# Design review of a nanobody against a Sphingomonas rhodanese domain-containing protein

Target, a rhodanese domain-containing protein from Sphingomonas: MERFEQDVAEMAGLGTAPIEFVAREAGSHPETIDTPALPPRVMAALMAHRLEFEIDVCDLFDAQLRGKAPPLIDARIGRAFRAAHIAGAVHMDADSISSDTLRLLPAAPYIAVYGSDAQRLDAVRVSHEIAKLGFAVKIVNGGFAAWTEQGFPVAQSSAPTHRIAAL

Starting nanobody, numbered sequentially along the chain: QVQLVESGGGLVRPGGSLRLSCAASGSTENILAMGWYRQAPGKQRELVARITNWGRTDYADSVKGRFTISRDNAKNAVYLQMNSLKPEDTAVYYCNAVSAYGGKREYWGQGTQVTVSS

The two are predicted to dock like this:
Amino acid sequence: MERFEQDVAEMAGLGTAPIEFVAREAGSHPETIDTPALPPRVMAALMAHRLEFEIDVCDLFDAQLRGKAPPLIDARIGRAFRAAHIAGAVHMDADSISSDTLRLLPAAPYIAVYGSDAQRLDAVRVSHEIAKLGFAVKIVNGGFAAWTEQGFPVAQSSAPTHRIAAL
Amino acid sequence: QVQLVESGGGLVRPGGSLRLSCAASGSTENILAMGWYRQAPGKQRELVARITNWGRTDYADSVKGRFTISRDNAKNAVYLQMNSLKPEDTAVYYCNAVSAYGGKREYWGQGTQVTVSS
Repeated sequence: MERFEQDVAEMAGLGTAPIEFVAREAGSHPETIDTPALPPRVMAALMAHRLEFEIDVCDLFDAQLRGKAPPLIDARIGRAFRAAHIAGAVHMDADSISSDTLRLLPAAPYIAVYGSDAQRLDAVRVSHEIAKLGFAVKIVNGGFAAWTEQGFPVAQSSAPTHRIAAL
Repeated sequence: QVQLVESGGGLVRPGGSLRLSCAASGSTENILAMGWYRQAPGKQRELVARITNWGRTDYADSVKGRFTISRDNAKNAVYLQMNSLKPEDTAVYYCNAVSAYGGKREYWGQGTQVTVSS
């Protein structure tokens, strides 16, 4: 039984004062400032495990320089990828994840996924699909925004082929 | 959304060589692998060779040691060098691209004829 699984089981057993979440209305969610917080012990366990599944853009860049970088997935929209992306990344949104496509990636201890920034869940959604298929995955903390904030190099894709314009 | 343009087919004597080329255009950001399939008359289409964006190759047993696939990721192109051609290599050769778009999508060229005959 993994430590995370034990922590989740302990959280389930610590329901002496269970948190009751407000039922959400169809088509909307309560504002996040108004929803009940998780119990402190639950949050501490979740944050401890979060520290184990994220990687930092500086460490990713260092791994690339050493030729040890994991396979890298860009979870953003295709337009964003074409404009600029981390070198070596392949674009896959959540609908693009399948066992057949993941097996085409280089063998590695885990797949790294990055999204737009710290605020969007694009990397989380893609990583969830990867993990459900039994592949090890980590999320690049702060996504593409953090990468560019550090000034690390980017690549871009060729523009889609157009009709041959008489140029 | 992805267009594949093939070239390089033709007629050659047994033992000869040909080089096939295929370039991808359009929405190429999701392409994970490109390669070649062939179909002889009355037979099912079969994989000949495939190369991933990262350089891993797969070959049909019948072509190992005779055919070599290579790629140019900057041009989104693949090449198939076919040496020591045999009459059983006669087929229509189709370029294929595997895309992650929509879970998995495959794109096909129109095919190019390779004929090995004495």

All structures and outcomes here were predicted by computation, and none was measured.

1. The first mutant combined G26->E and A100->S. Binder G26 had grazed target T161, while A100, in CDR3, lay against target M92 and T101 and hydrogen-bonded through its backbone to S96. Modelled in complex, the mutant seemed no different as a binder, so the starting design remained the incumbent. E26 found no steady partner, and S100 bonded to the backbone of target H91. The pose shifted and binder E29 lost its contacts, including a salt bridge to target R82, which may have offset the gain.

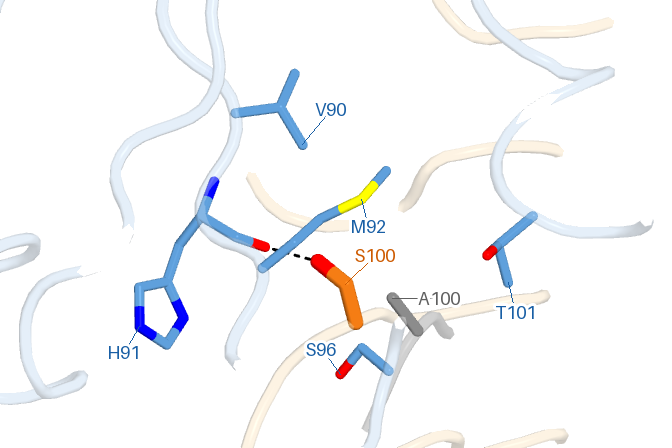
A100->S near target H91, M92, S96 and T101, with the old side chain gray, the new one orange and target residues blue. These views use one predicted model apiece and draw its polar contacts as dashes; only those that persist from model to model count as bonds in the text.

2. N30->W replaced a CDR1 residue that hydrogen-bonded to target H91, including its backbone. Relative to the incumbent, predicted affinity was lowered. No reliable pose emerged, but a bulky indole probably could not reproduce the small amide's bonds.

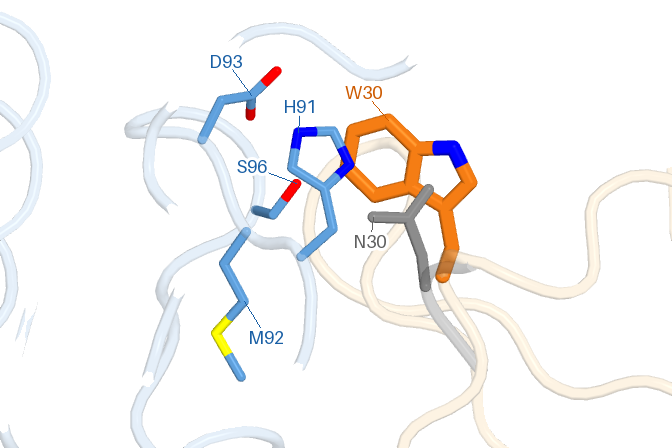
N30->W beside target H91, M92, D93 and S96.

3. R56->F altered a CDR2 arginine that bonded to the backbone of target L104 and L105. The predicted effect on binding was a reduction. The mutant could not be placed with confidence. Arginine can donate hydrogen bonds to backbone carbonyls and a phenyl ring cannot, which plausibly explained the loss.

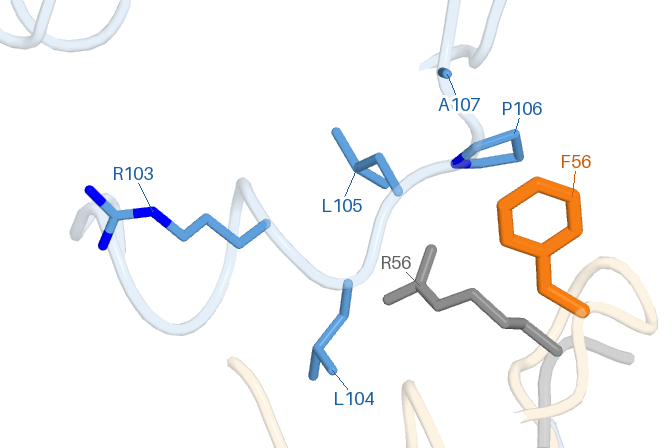
R56->F beside target R103, L104, L105 and P106.

4. R50->M and T52->F changed two CDR2 residues that only brushed target L104. This binder was predicted to underperform the incumbent. Its pose was uncertain, so contacts offered no explanation, and neither change could be blamed alone.

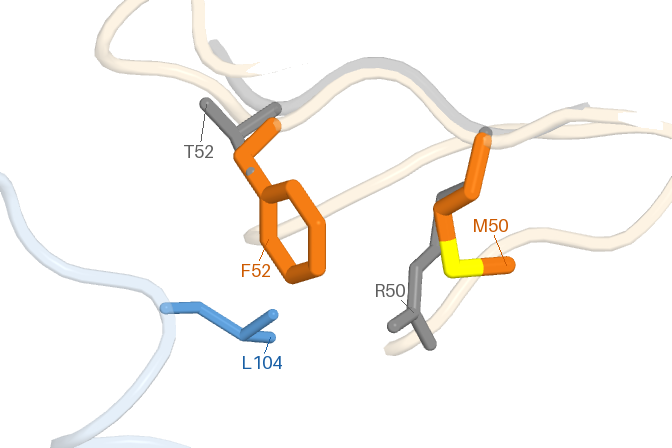
T52->F and R50->M near target L104, with the mutant laid onto the incumbent's pose.

5. L32->F changed a CDR1 leucine nestled among target V90, M92, T101 and L104. The modelled mutant appeared to be a weaker binder. It had no dependable pose; the rigid ring may have been too large for this mostly hydrophobic patch.

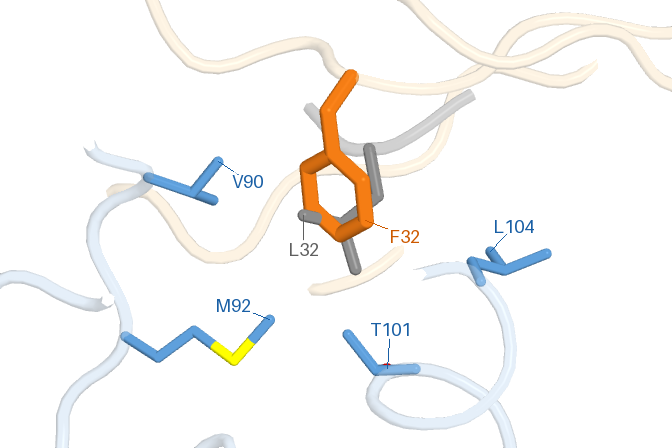
L32->F among target V90, M92, T101 and L104.

6. G102->E added a side chain where CDR3 skimmed target D95 and S96. Predicted affinity was raised, and the mutant became the incumbent. E102 itself only grazed target D93 and S96. In a shifted pose, binder A33 met target L104, while binder E29 and N30 gave up contacts with target H91, and A100 left target T101. An acid beside aspartates offered no obvious attraction, so the benefit may have come from a change in loop shape.

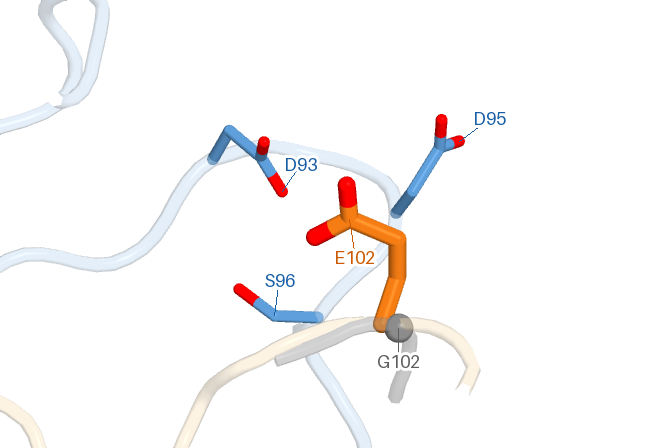
G102->E near target D93, D95 and S96.

7. L32->R and E102->A changed the leucine on the target's V90 and L104 patch and the glutamate grazing target D93 and S96. The computed effect on binding was a large reduction. No trustworthy pose was found. Burying a charge among hydrophobic residues was a likely cost, although losing the glutamate may have contributed.

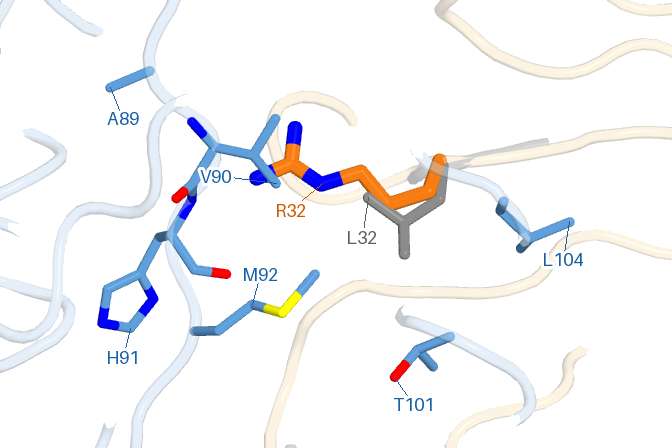
L32->R near target V90, M92, T101 and L104, with the mutant laid onto the incumbent's pose.

8. E102->Y alone replaced the glutamate lightly touching target D93 and S96. The resulting binder was expected to fall short of the incumbent. Its placement was too uncertain to show why, but simply having a side chain here was apparently not enough.

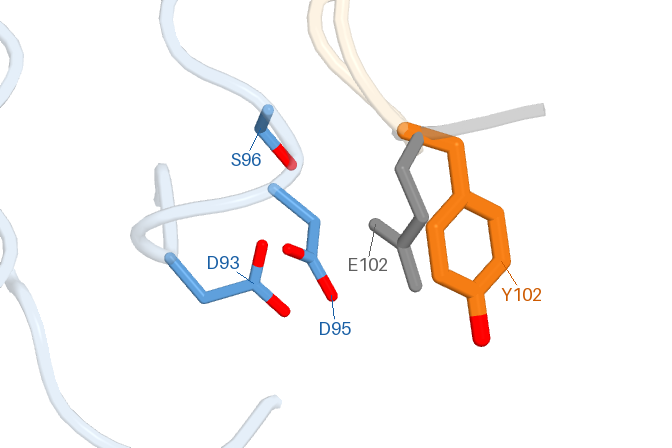
E102->Y near target D93, D95 and S96.

9. N53->M came with A100->T. Binder N53, in CDR2, had no steady partner, while A100 rested on target M92 and bonded through its backbone to S96. In the model this was a far stronger binder, and both changes were carried forward. M53 reached target V90, and T100 bonded to the backbone of target H91 while fitting against M92, S96 and T101. As the pose shifted, binder T52 and R56 settled on target L104 and Y101 on target F81, while L32 left target M92. Methionine's nonpolar reach and threonine's hydroxyl and methyl probably suited these surfaces, but their contributions were not separated.

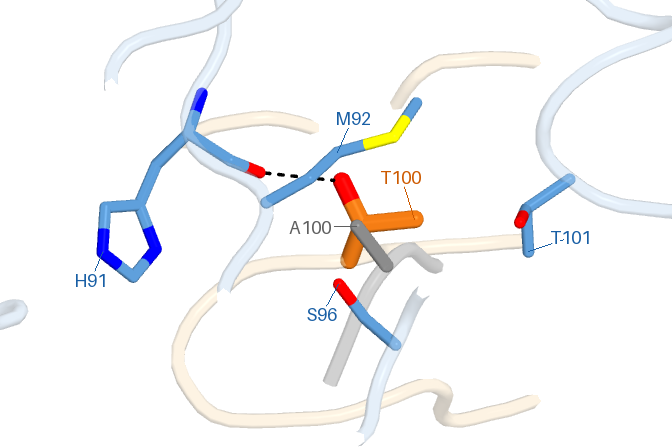
A100->T among target H91, M92, S96 and T101.

10. Y101->T removed a CDR3 ring that lay against target G78, F81 and R82 and bonded to the G78 backbone. Predicted affinity was neither clearly raised nor lowered, and the incumbent stayed. The threonine's backbone bonded to target H91, and binder N30 moved from target V90 to F81, perhaps compensating for the missing ring.

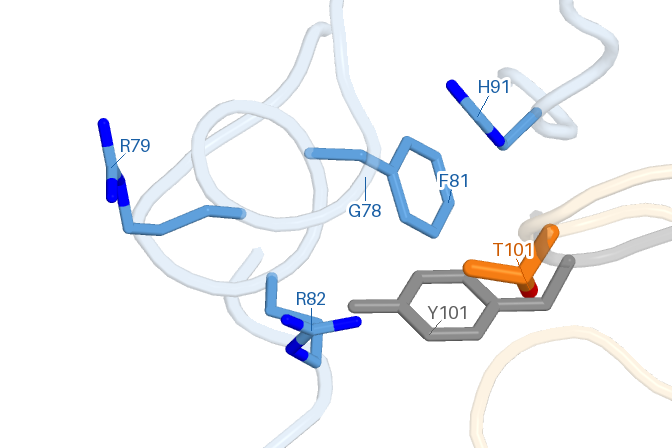
Y101->T near target G78, F81, R82 and H91.

11. R50->P and Y101->N replaced the arginine brushing target L104 and the ring on target G78, F81 and R82. The predicted effect was reduced binding. P50 made no steady contact, and N101 bonded to target H91 instead. Binder E29 lost its salt bridge, and T52 and R56 their packing against target L104. Proline may have distorted its strand, though neither change was tested alone.

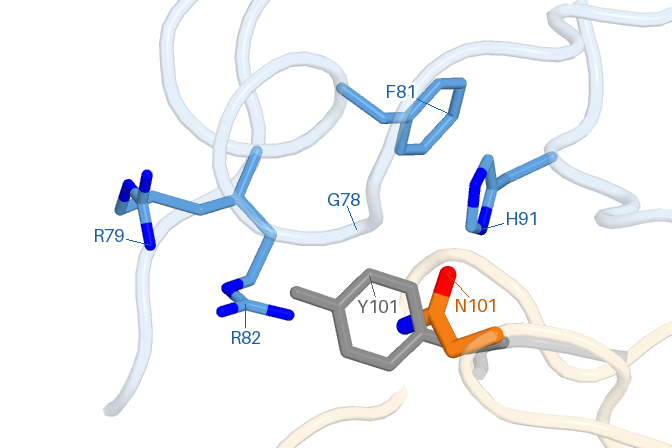
Y101->N near target G78, F81, R82 and H91.

12. Y101->F removed only the hydroxyl from the tyrosine that bonded to target G78. This binder was predicted to outbind the incumbent, and replaced it. F101 lost the hydrogen bond but kept the packing on target G78, F81 and R82 and added H91. The hydroxyl may have cost more to bury than its bond repaid.

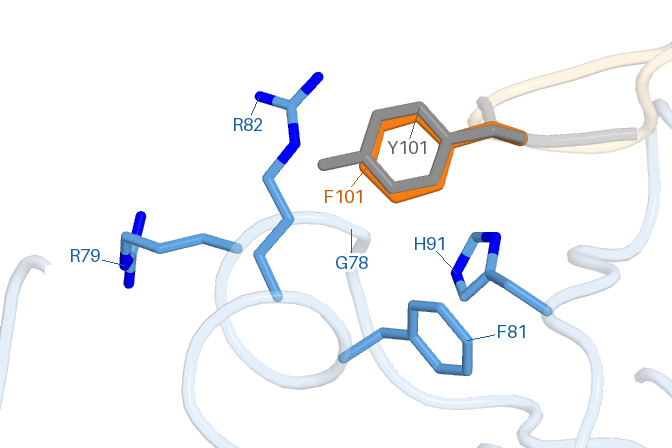
Y101->F near target G78, F81, R82 and H91.

13. I31->L changed a CDR1 residue with no steady target contact. The modelled mutant seemed to bind about as well, and was not kept. Binder E29 gained packing on target R82, but L31 also lacked a partner, which probably explained the indifference.

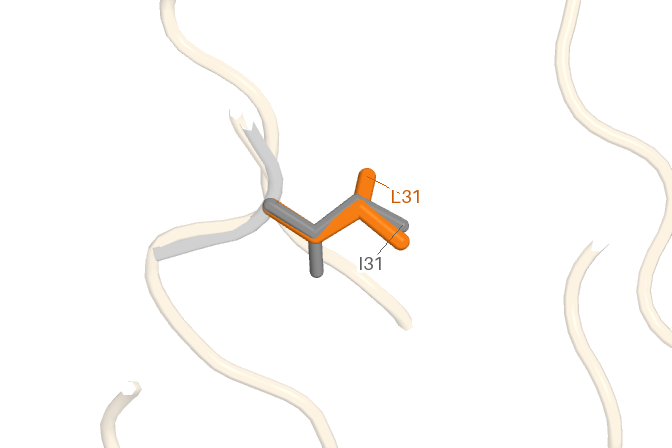
I31->L, with no target residue close enough to be drawn.

14. T100->R replaced the threonine fitted among target H91, M92, S96 and T101. Predicted affinity fell far below the incumbent's. No reliable pose remained. A site that had accommodated alanine, serine and threonine probably lacked room for a long, charged side chain.

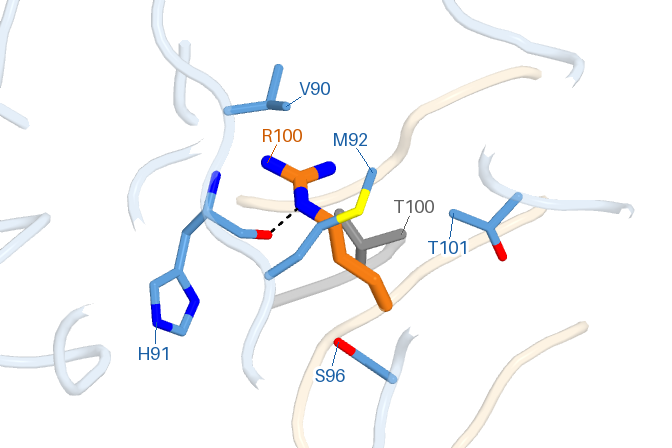
T100->R among target V90, H91, M92, S96 and T101.

15. N30->G removed the side chain of a residue that rested on target H91 and bonded to its backbone. The computed effect was a reduction in binding. G30 held no steady contact, although binder T100 gained a backbone bond to target S96. Together with the tryptophan result, this suggested that asparagine's fit to H91 mattered.

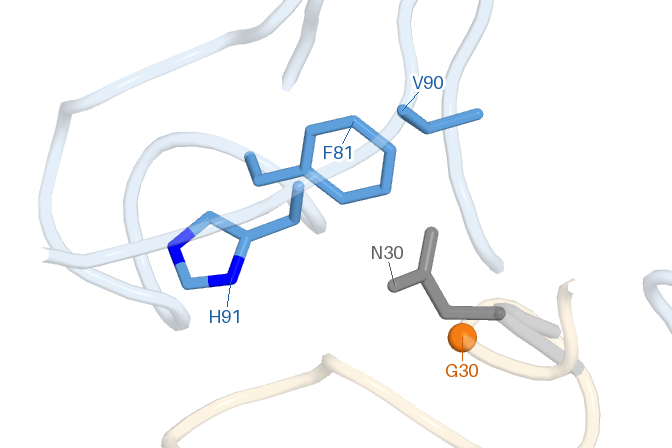
N30->G near target F81, V90 and H91.

16. E29->D shortened the CDR1 acid that paired with target R82 and touched S157. This binder was predicted to match the incumbent, which was retained. D29 kept both contacts and added a hydrogen bond to target S157, so either acid apparently had enough reach.

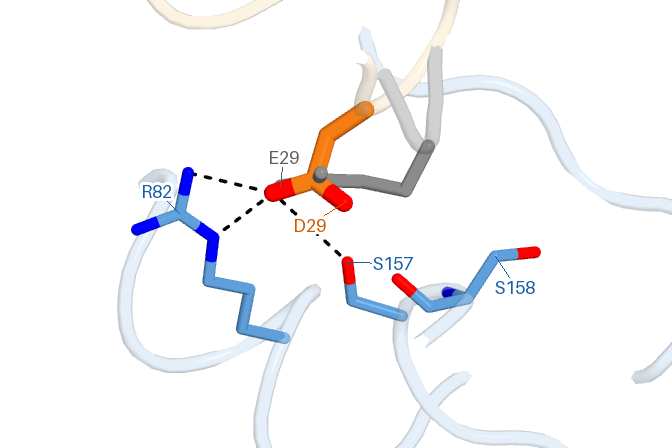
E29->D near target R82, S157 and S158.

17. T52->Y enlarged a CDR2 residue that only grazed target L104 in the incumbent. Modelled in complex, the mutant seemed a weaker binder. Y52 lay against L104, but binder A33 lost that contact, and M53 and W54 both left target V90. The ring probably displaced more useful packing than it supplied.

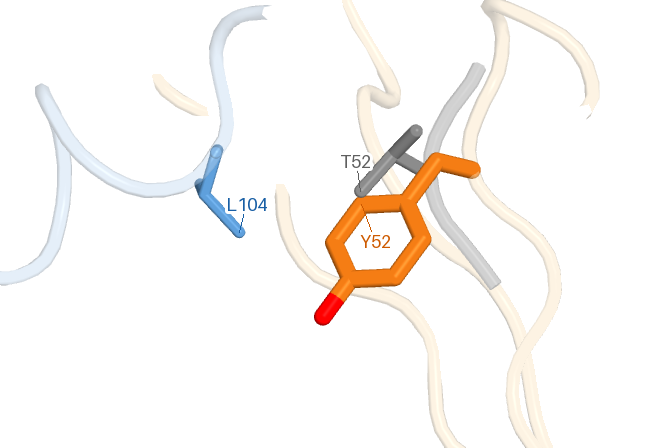
T52->Y beside target L104.

The best design was mutant 12, carrying N53->M, A100->T, Y101->F and G102->E. It was predicted to bind far better than the start, with moderate confidence in its modelled interface.

Final sequence: QVQLVESGGGLVRPGGSLRLSCAASGSTENILAMGWYRQAPGKQRELVARITMWGRTDYADSVKGRFTISRDNAKNAVYLQMNSLKPEDTAVYYCNAVSTFEGKREYWGQGTQVTVSS

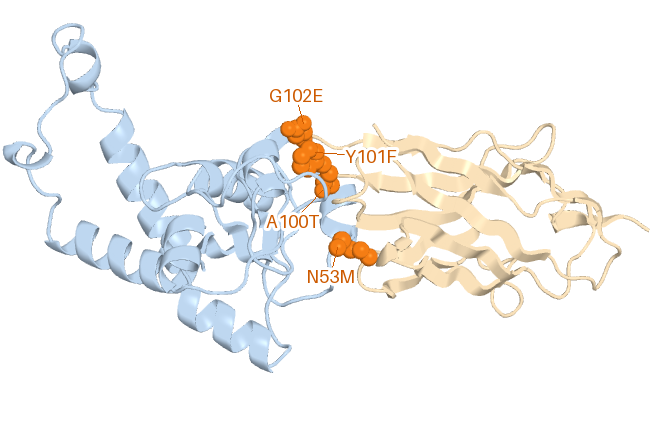
The whole final complex, with the target pale blue, the binder pale orange and side chains that differ from the start as orange spheres.

Overall, the predictions favored nonpolar coverage of target V90, L104, L105 and P106, supplied by binder L32, A33, M53, W54 and V98. Around that patch they favored polar partners for the target's backbone: binder N30 for target H91, and binder R56 for target R103 to L105. Either acid at binder position 29 paired with target R82, while binder K104, never varied, paired with target D100. In CDR3, the favored combination was a small residue at 100 (threonine, tested only alongside M53), phenylalanine at 101 against the target helix bearing F81 and R82, and glutamate at 102, whose benefit the contacts did not explain.

The predictions argued against aromatic residues at binder positions 30, 32, 52, 56 and 102, glycine at 30, and arginine at 100 and probably at 32.